# Substitutions in a minibinder against an acyl dehydratase

The target was an acyl dehydratase from Eubacteriales.

Target sequence: MSEKVWNITKYAIAQYAQAVENLEPMYLNEKDAQQAGFETTIAPTSLCAQYQMFQDPQVKVPKGGVHTKQKMSFFKPIQAGDALTARTEVAEGTDAKGRLQITYTTTFTNQNGEVVCSGVMTNLVPGARK

Starting binder sequence: GLFRLILQDPDTGELQIVTVPVEADHRGAYELPIVWRPTRRRNARGREVIVYRVARATVRRLPQ

Computed backbone of the complex, before any changes:
Amino acid sequence: MSEKVWNITKYAIAQYAQAVENLEPMYLNEKDAQQAGFETTIAPTSLCAQYQMFQDPQVKVPKGGVHTKQKMSFFKPIQAGDALTARTEVAEGTDAKGRLQITYTTTFTNQNGEVVCSGVMTNLVPGARK
Amino acid sequence: GLFRLILQDPDTGELQIVTVPVEADHRGAYELPIVWRPTRRRNARGREVIVYRVARATVRRLPQ
């Protein structure tokens, strides 16, 4: 299990929204986010899963591994100014055909100790056997 | 809102954006099975190669 603190800025939110081409006003403009009922700009819902895929150093999919399933649980919005702690657990198993299955479970907790989201990244590694 | 992810081809590392319909209420649990299919493409050098494209990614809401 590892912990990383990730500071969520308005700039990081905007860059991510542009990268995934999800340019909803509430991600980009504070007044528009406030009209939608948020204190300030919020991150698109996929942000935590993308952290798992591209930023989390404990997520090391072996060569040839295929991302076959993503579970996402959302409990609270992620707002600009949040400081998120990411904790990742890695589990290995097999699928029904005996192929190696690797699951990464990451939980994100804000500065107030509240869980804001979690992600479960499931990968299948073809050609690997018990 | 729409739920958008960047997914990476397991062999080439190529990125693609996948869009799935999800309510933008930022609550609940969702599961996204991802089905990859081989696709023939020409690379920058004009050679035909096989790349993986997301054929299906259908989000469903889970009970919480």

Every structure and effect reported here came from computational prediction, not measurement.

## Round 1

Carrying P10V, I34F and L62M, the binder was predicted to bind worse than the starting design, which remained the template. Binder I34 had lain against target H67 and T68, pairing its backbone with T68, while binder L62 had touched target K71 and binder P10 had grazed target G65 and V66. The variant could not be placed reliably, so the cause was unclear.

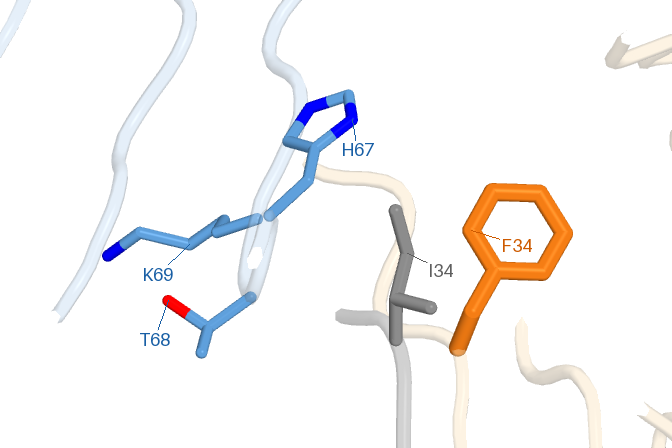
I34F overlaid on the template's pose, with the old side chain gray, the new one orange and target H67, T68 and K69 blue. These views use one predicted model apiece and draw its polar contacts as dashes; the description keeps to bonds found in a majority of the models.

## Round 2

When F3I, L7F and L32K were made, the binder was expected to bind worse, and the template stood. Binder F3 had nestled among target T45, S46, M72 and F74, and binder L7 had met target M53. Binder L32 had paired its backbone with target Q70. Losing the ring or adding a charge may have cost nonpolar packing, but no trustworthy pose was available to confirm this.

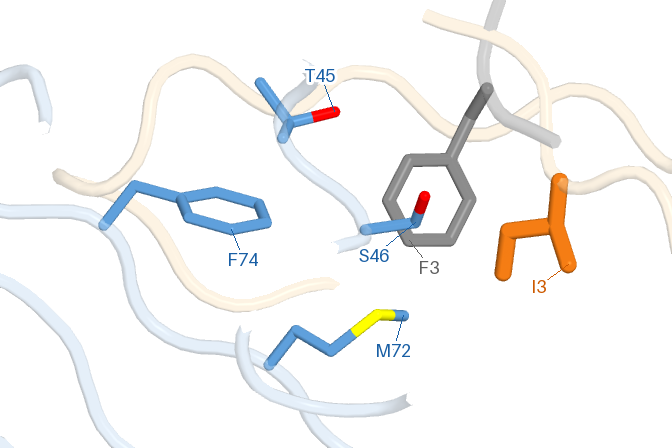
F3I overlaid on the template's pose beside target T45, S46, M72 and F74.

## Round 3

Judged against the template, the variant with H26I, G28W and L32T had a looser predicted hold and was dropped. Binder H26 had rested on target I42 and T45, and binder G28 and L32 had made backbone hydrogen bonds to target F74 and Q70. Tryptophan may have strained a loop shaped around glycine, although the variant's placement was too uncertain to tell.

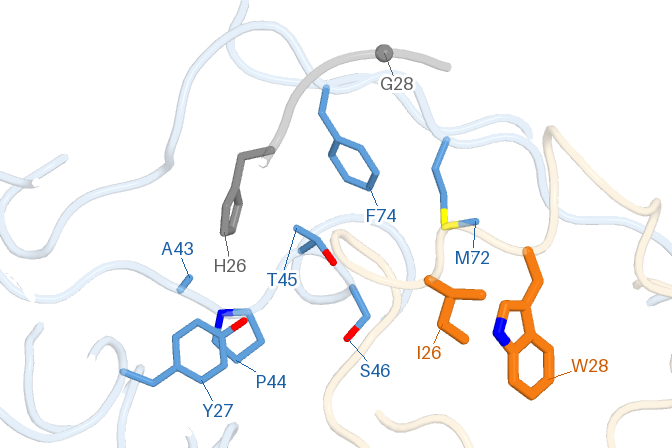
H26I and G28W overlaid on the template's pose near target Y27, P44, T45 and F74.

## Round 4

Carrying L5F, L7D and P33T, the binder was predicted to bind far better and became the template. In its first strand, F5 kept leucine's contact with target M53 but not those with S46 and Q50. Binder D7 also kept target M53, and added packing and a hydrogen bond to target H67, a bond leucine's side chain cannot form. Binder T33, like the proline, only brushed the target, but its backbone NH may have favored a more regular third strand.

The pose also shifted. Binder P10 and D11 reached target V61, K63 and G64, while binder G28 lost its bond to target F74. No single substitution could be credited.

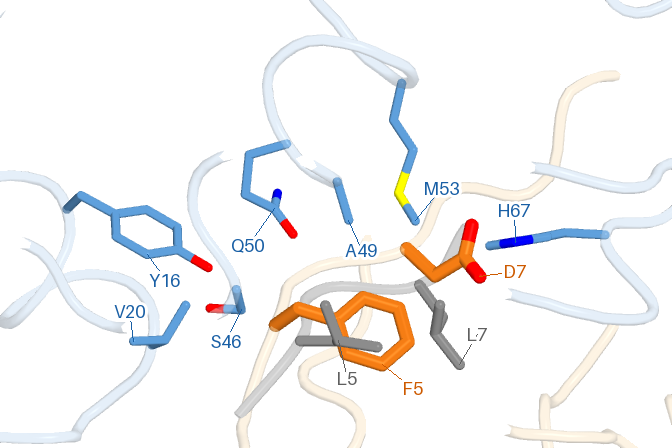
L5F and L7D beside target S46, Q50, M53 and H67.

## Round 5

When F5M was made, the binder was expected to bind better, and this variant became the template. The ring had pressed on target M53, whereas methionine only lightly touched a pocket including target Y16, V20, Q50, M53 and H67. A flexible side chain may have fitted more easily in this template, but the contacts did not explain the gain.

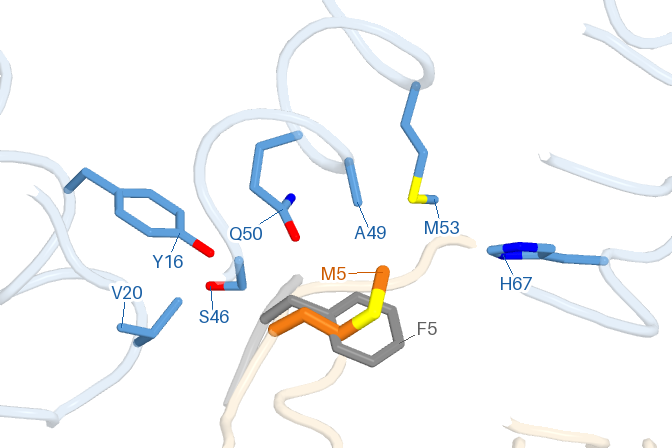
F5M among target Y16, V20, Q50, M53 and H67.

## Round 6

Judged against the template, the I34V variant's modelled hold was neither firmer nor looser, so I34 stayed. Both residues paired with target Q70 through the backbone, which a shorter side chain can do equally well. Binder I34 had originally paired with target T68, so the third strand had by now slid two residues along the target's strand.

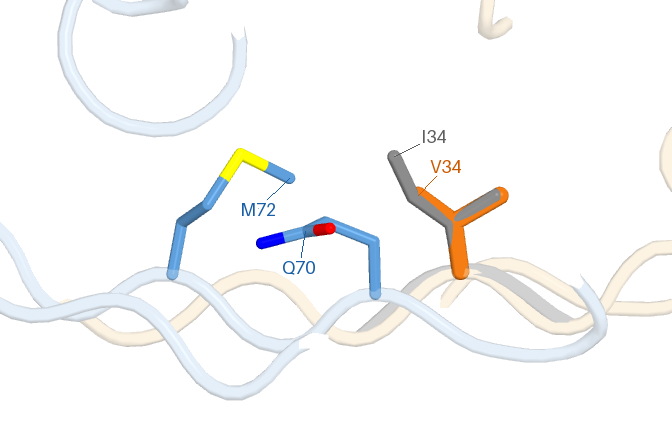
I34V beside target Q70 and M72.

## Round 7

Carrying A29K, the binder was predicted to bind like the template, which was retained. Alanine and lysine at this loop position both leaned on target F75, lysine presumably through its hydrocarbon stem. A new contact between binder H26 and target F38 brought no evident benefit.

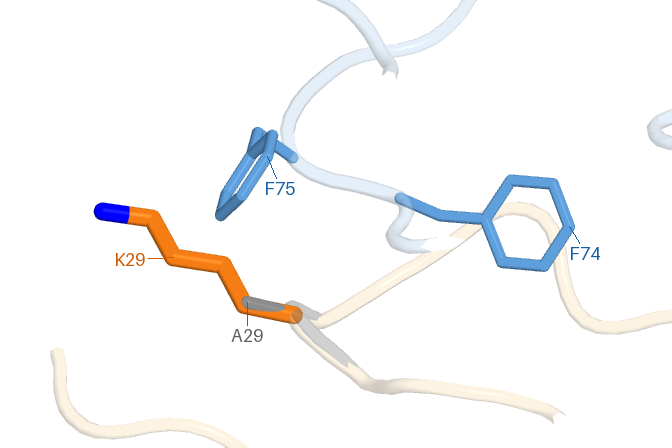
A29K beside target F74 and F75.

## Round 8

When M5F, A24V and A29I were made, the binder was expected to bind better, and all three entered the template. Binder F5 replaced methionine's light contacts with packing on target Q50 and M53. Binder V24 settled onto target T45, which alanine had hardly reached, and binder I29 kept the contact with target F75. Elsewhere, binder E31 gained a salt bridge to target K71 and binder F3 met target F74, while binder D7 let go of target M53 and H67.

Because methionine had beaten phenylalanine when tested alone, the larger nonpolar loop residues may have supplied the gain or changed what fitted at position 5.

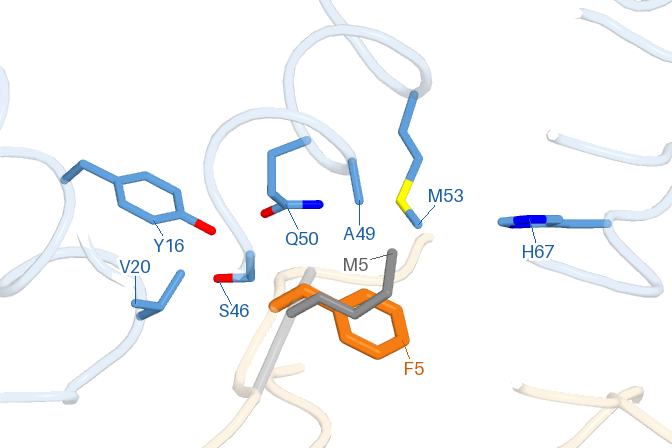
M5F among target Y16, V20, Q50, M53 and H67.

## Round 9

Judged against the template, the variant with I17F, Y30F and W36F had a far looser predicted hold and was discarded. Binder I17 had covered target V20 and E21, binder Y30 had lain on target F74, and binder W36 had spanned target H67 to Q70. A ring at position 17 might have crowded the target, but without a dependable pose the loss could not be assigned.

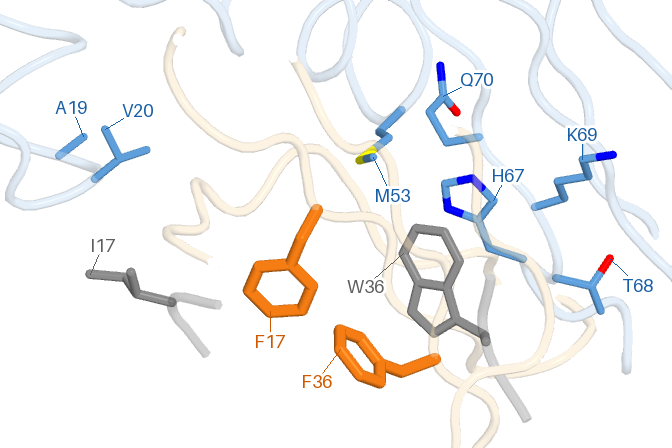
W36F and I17F overlaid on the template's pose near target A19, V20 and H67 to Q70.

## Round 10

Carrying L15M, E31N and L32E, the binder was predicted to bind far worse, leaving the template unchanged. Binder M15 preserved the contact with target F54. Binder N31 traded the salt bridge with target K71 for a hydrogen bond to target S73. Binder E32 lost leucine's backbone pairing with target M72 and only skimmed M72 and F74. A carboxylate suits such a nonpolar patch poorly, so either third-strand substitution could have been costly.

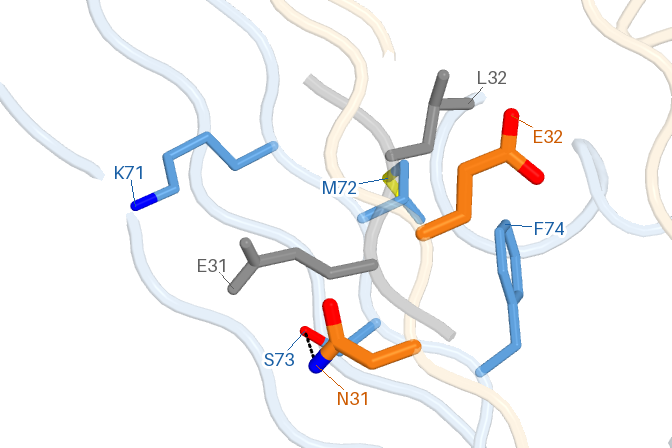
L32E and E31N beside target K71, M72, S73 and F74.

## Round 11

When R4S, I17L and Y30V were made, the binder was expected to bind about equally well, and the template was kept. Binder S4 gave up arginine's contacts with target E21 and N22, but retained the backbone bond to target S46 and added one to Y16. Binder L17 still covered target V20 and E21, and binder V30 still paired with and touched target F74. The preserved backbone bonds probably helped accommodate these changes.

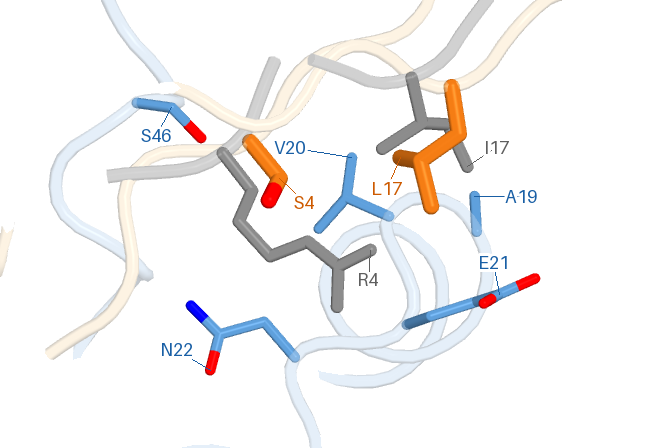
R4S and I17L near target V20, E21, N22 and S46.

## Round 12

Judged against the template, the Y30Q variant's computed hold was about the same, and Y30 stayed. Glutamine lost the packing against target F74 but maintained the backbone hydrogen bond to it, suggesting that the main chain mattered more here than the ring.

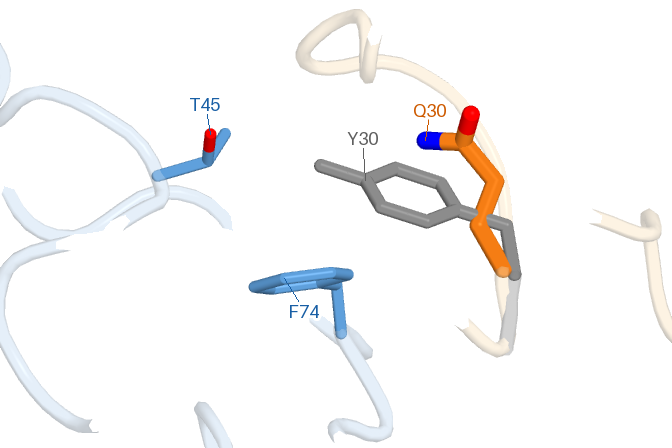
Y30Q beside target T45 and F74.

## Round 13

Carrying L2F, F5H and V24M, the binder was predicted to bind worse than the template and was set aside. Binder F2 lost the backbone bond to target N22, and binder H5 no longer sat against target Q50 and M53. Binder M24 kept target T45 and reached F74, and binder D7 regained its bond to target H67, but these gains did not compensate. Histidine may have been too polar for a site that had accepted leucine, methionine and phenylalanine, though it was not tested alone.

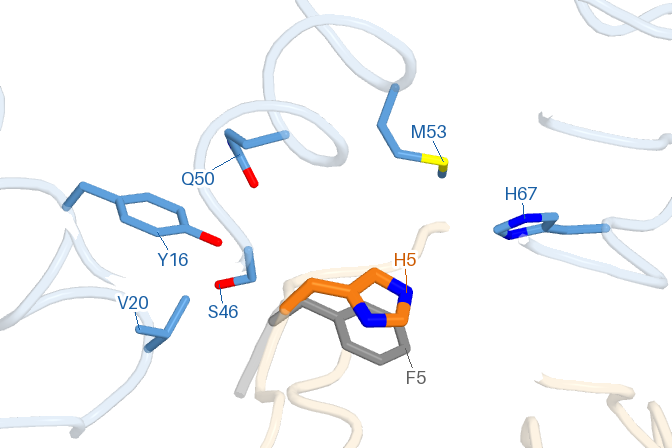
F5H among target Y16, V20, Q50, M53 and H67.

## Round 14

When T33P, W36F and E48P were made, the binder was expected to bind about as well as the template, which stood. Binder F36 reproduced tryptophan's packing along target H67 to Q70 and its backbone bond to T68. Binder position 33 remained peripheral, and position 48 made no lasting contact. This result argued against W36F alone causing the loss in round 9, or P33T alone causing the gain in round 4.

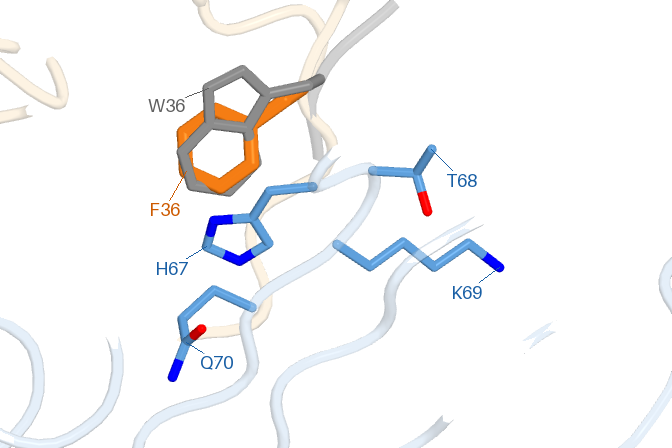
W36F along target H67, T68, K69 and Q70.

## Round 15

Judged against the template, the Y52L variant's predicted hold was looser, so Y52 was retained. From the binder's fourth strand, tyrosine had reached target V66 and T68, whereas leucine merely grazed target H67. The shorter side chain apparently could not span the gap. Binder L15 also lost contact with target F54.

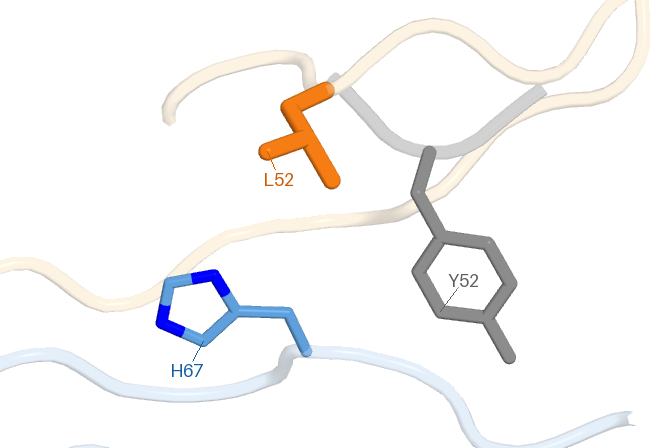
Y52L near target H67, with the old binder overlaid on the new pose.

## Round 16

Carrying A44R, the binder was predicted to bind like the template, and the substitution was not adopted. Neither residue at this loop position contacted the target consistently, so the added charge presumably had no partner there.

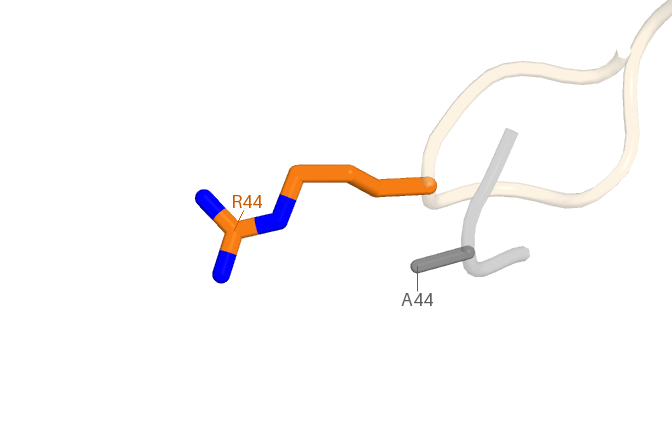
A44R, with no target residue near enough to be drawn.

## Round 17

When G1W, L32V and W36N were made, the binder was expected to bind far worse, and the template stood. Binder W1 found new contacts with target E24 and M26. However, binder V32 stopped packing against target M72, and the packing at binder position 36 shrank to target T68, despite a new hydrogen bond to the backbone of target H67. Both strand positions kept their backbone pairing, suggesting that pairing needed the support of substantial nonpolar side chains.

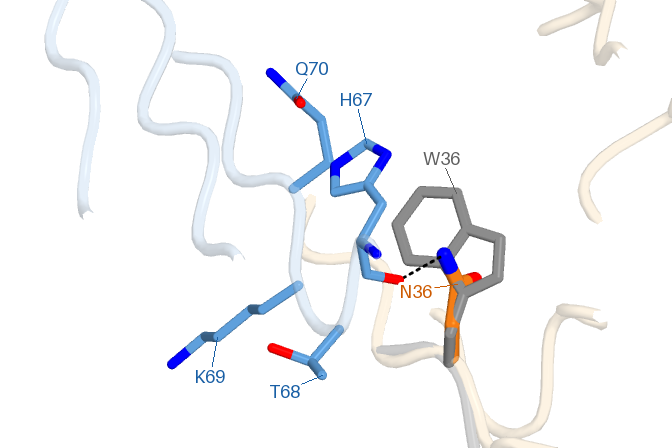
W36N along target H67, T68, K69 and Q70.

## The final design and the target's preferences

The best design was the template from round 8, predicted to bind far better than the start. It carried L5F, L7D, A24V, A29I and P33T.

Final binder sequence: GLFRFIDQDPDTGELQIVTVPVEVDHRGIYELTIVWRPTRRRNARGREVIVYRVARATVRRLPQ

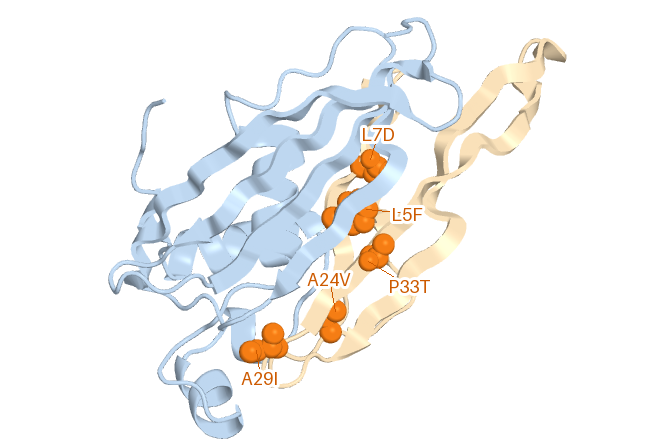
The final complex, with the target pale blue, the binder pale orange and side chains that differ from the start as orange spheres.

The predictions favored a binder whose residues 30, 32, 34 and 36 paired their backbones with target F74, M72, Q70 and T68. Around this pairing they favored leucine at binder position 32, aromatic rings at 36 and 52, and glutamate at 31 opposite target K71. Of these side chains, only Y52 was tested alone.

In the binder's first strand, nonpolar residues at 3, 5 and 6 covered the target's helical surface around V20, S46, M53 and F54. In the loop, binder H26 lay among target Y27, F38 and I42, and branched nonpolar residues at binder positions 24 and 29 accompanied a predicted gain. Binder positions 4, 30, 34 and 44 tolerated change.

The predictions disfavored leucine at 52 and, on the weaker evidence of combined substitutions, charged or smaller residues at 32, asparagine at 31 or 36, histidine at 5 and phenylalanine at 17.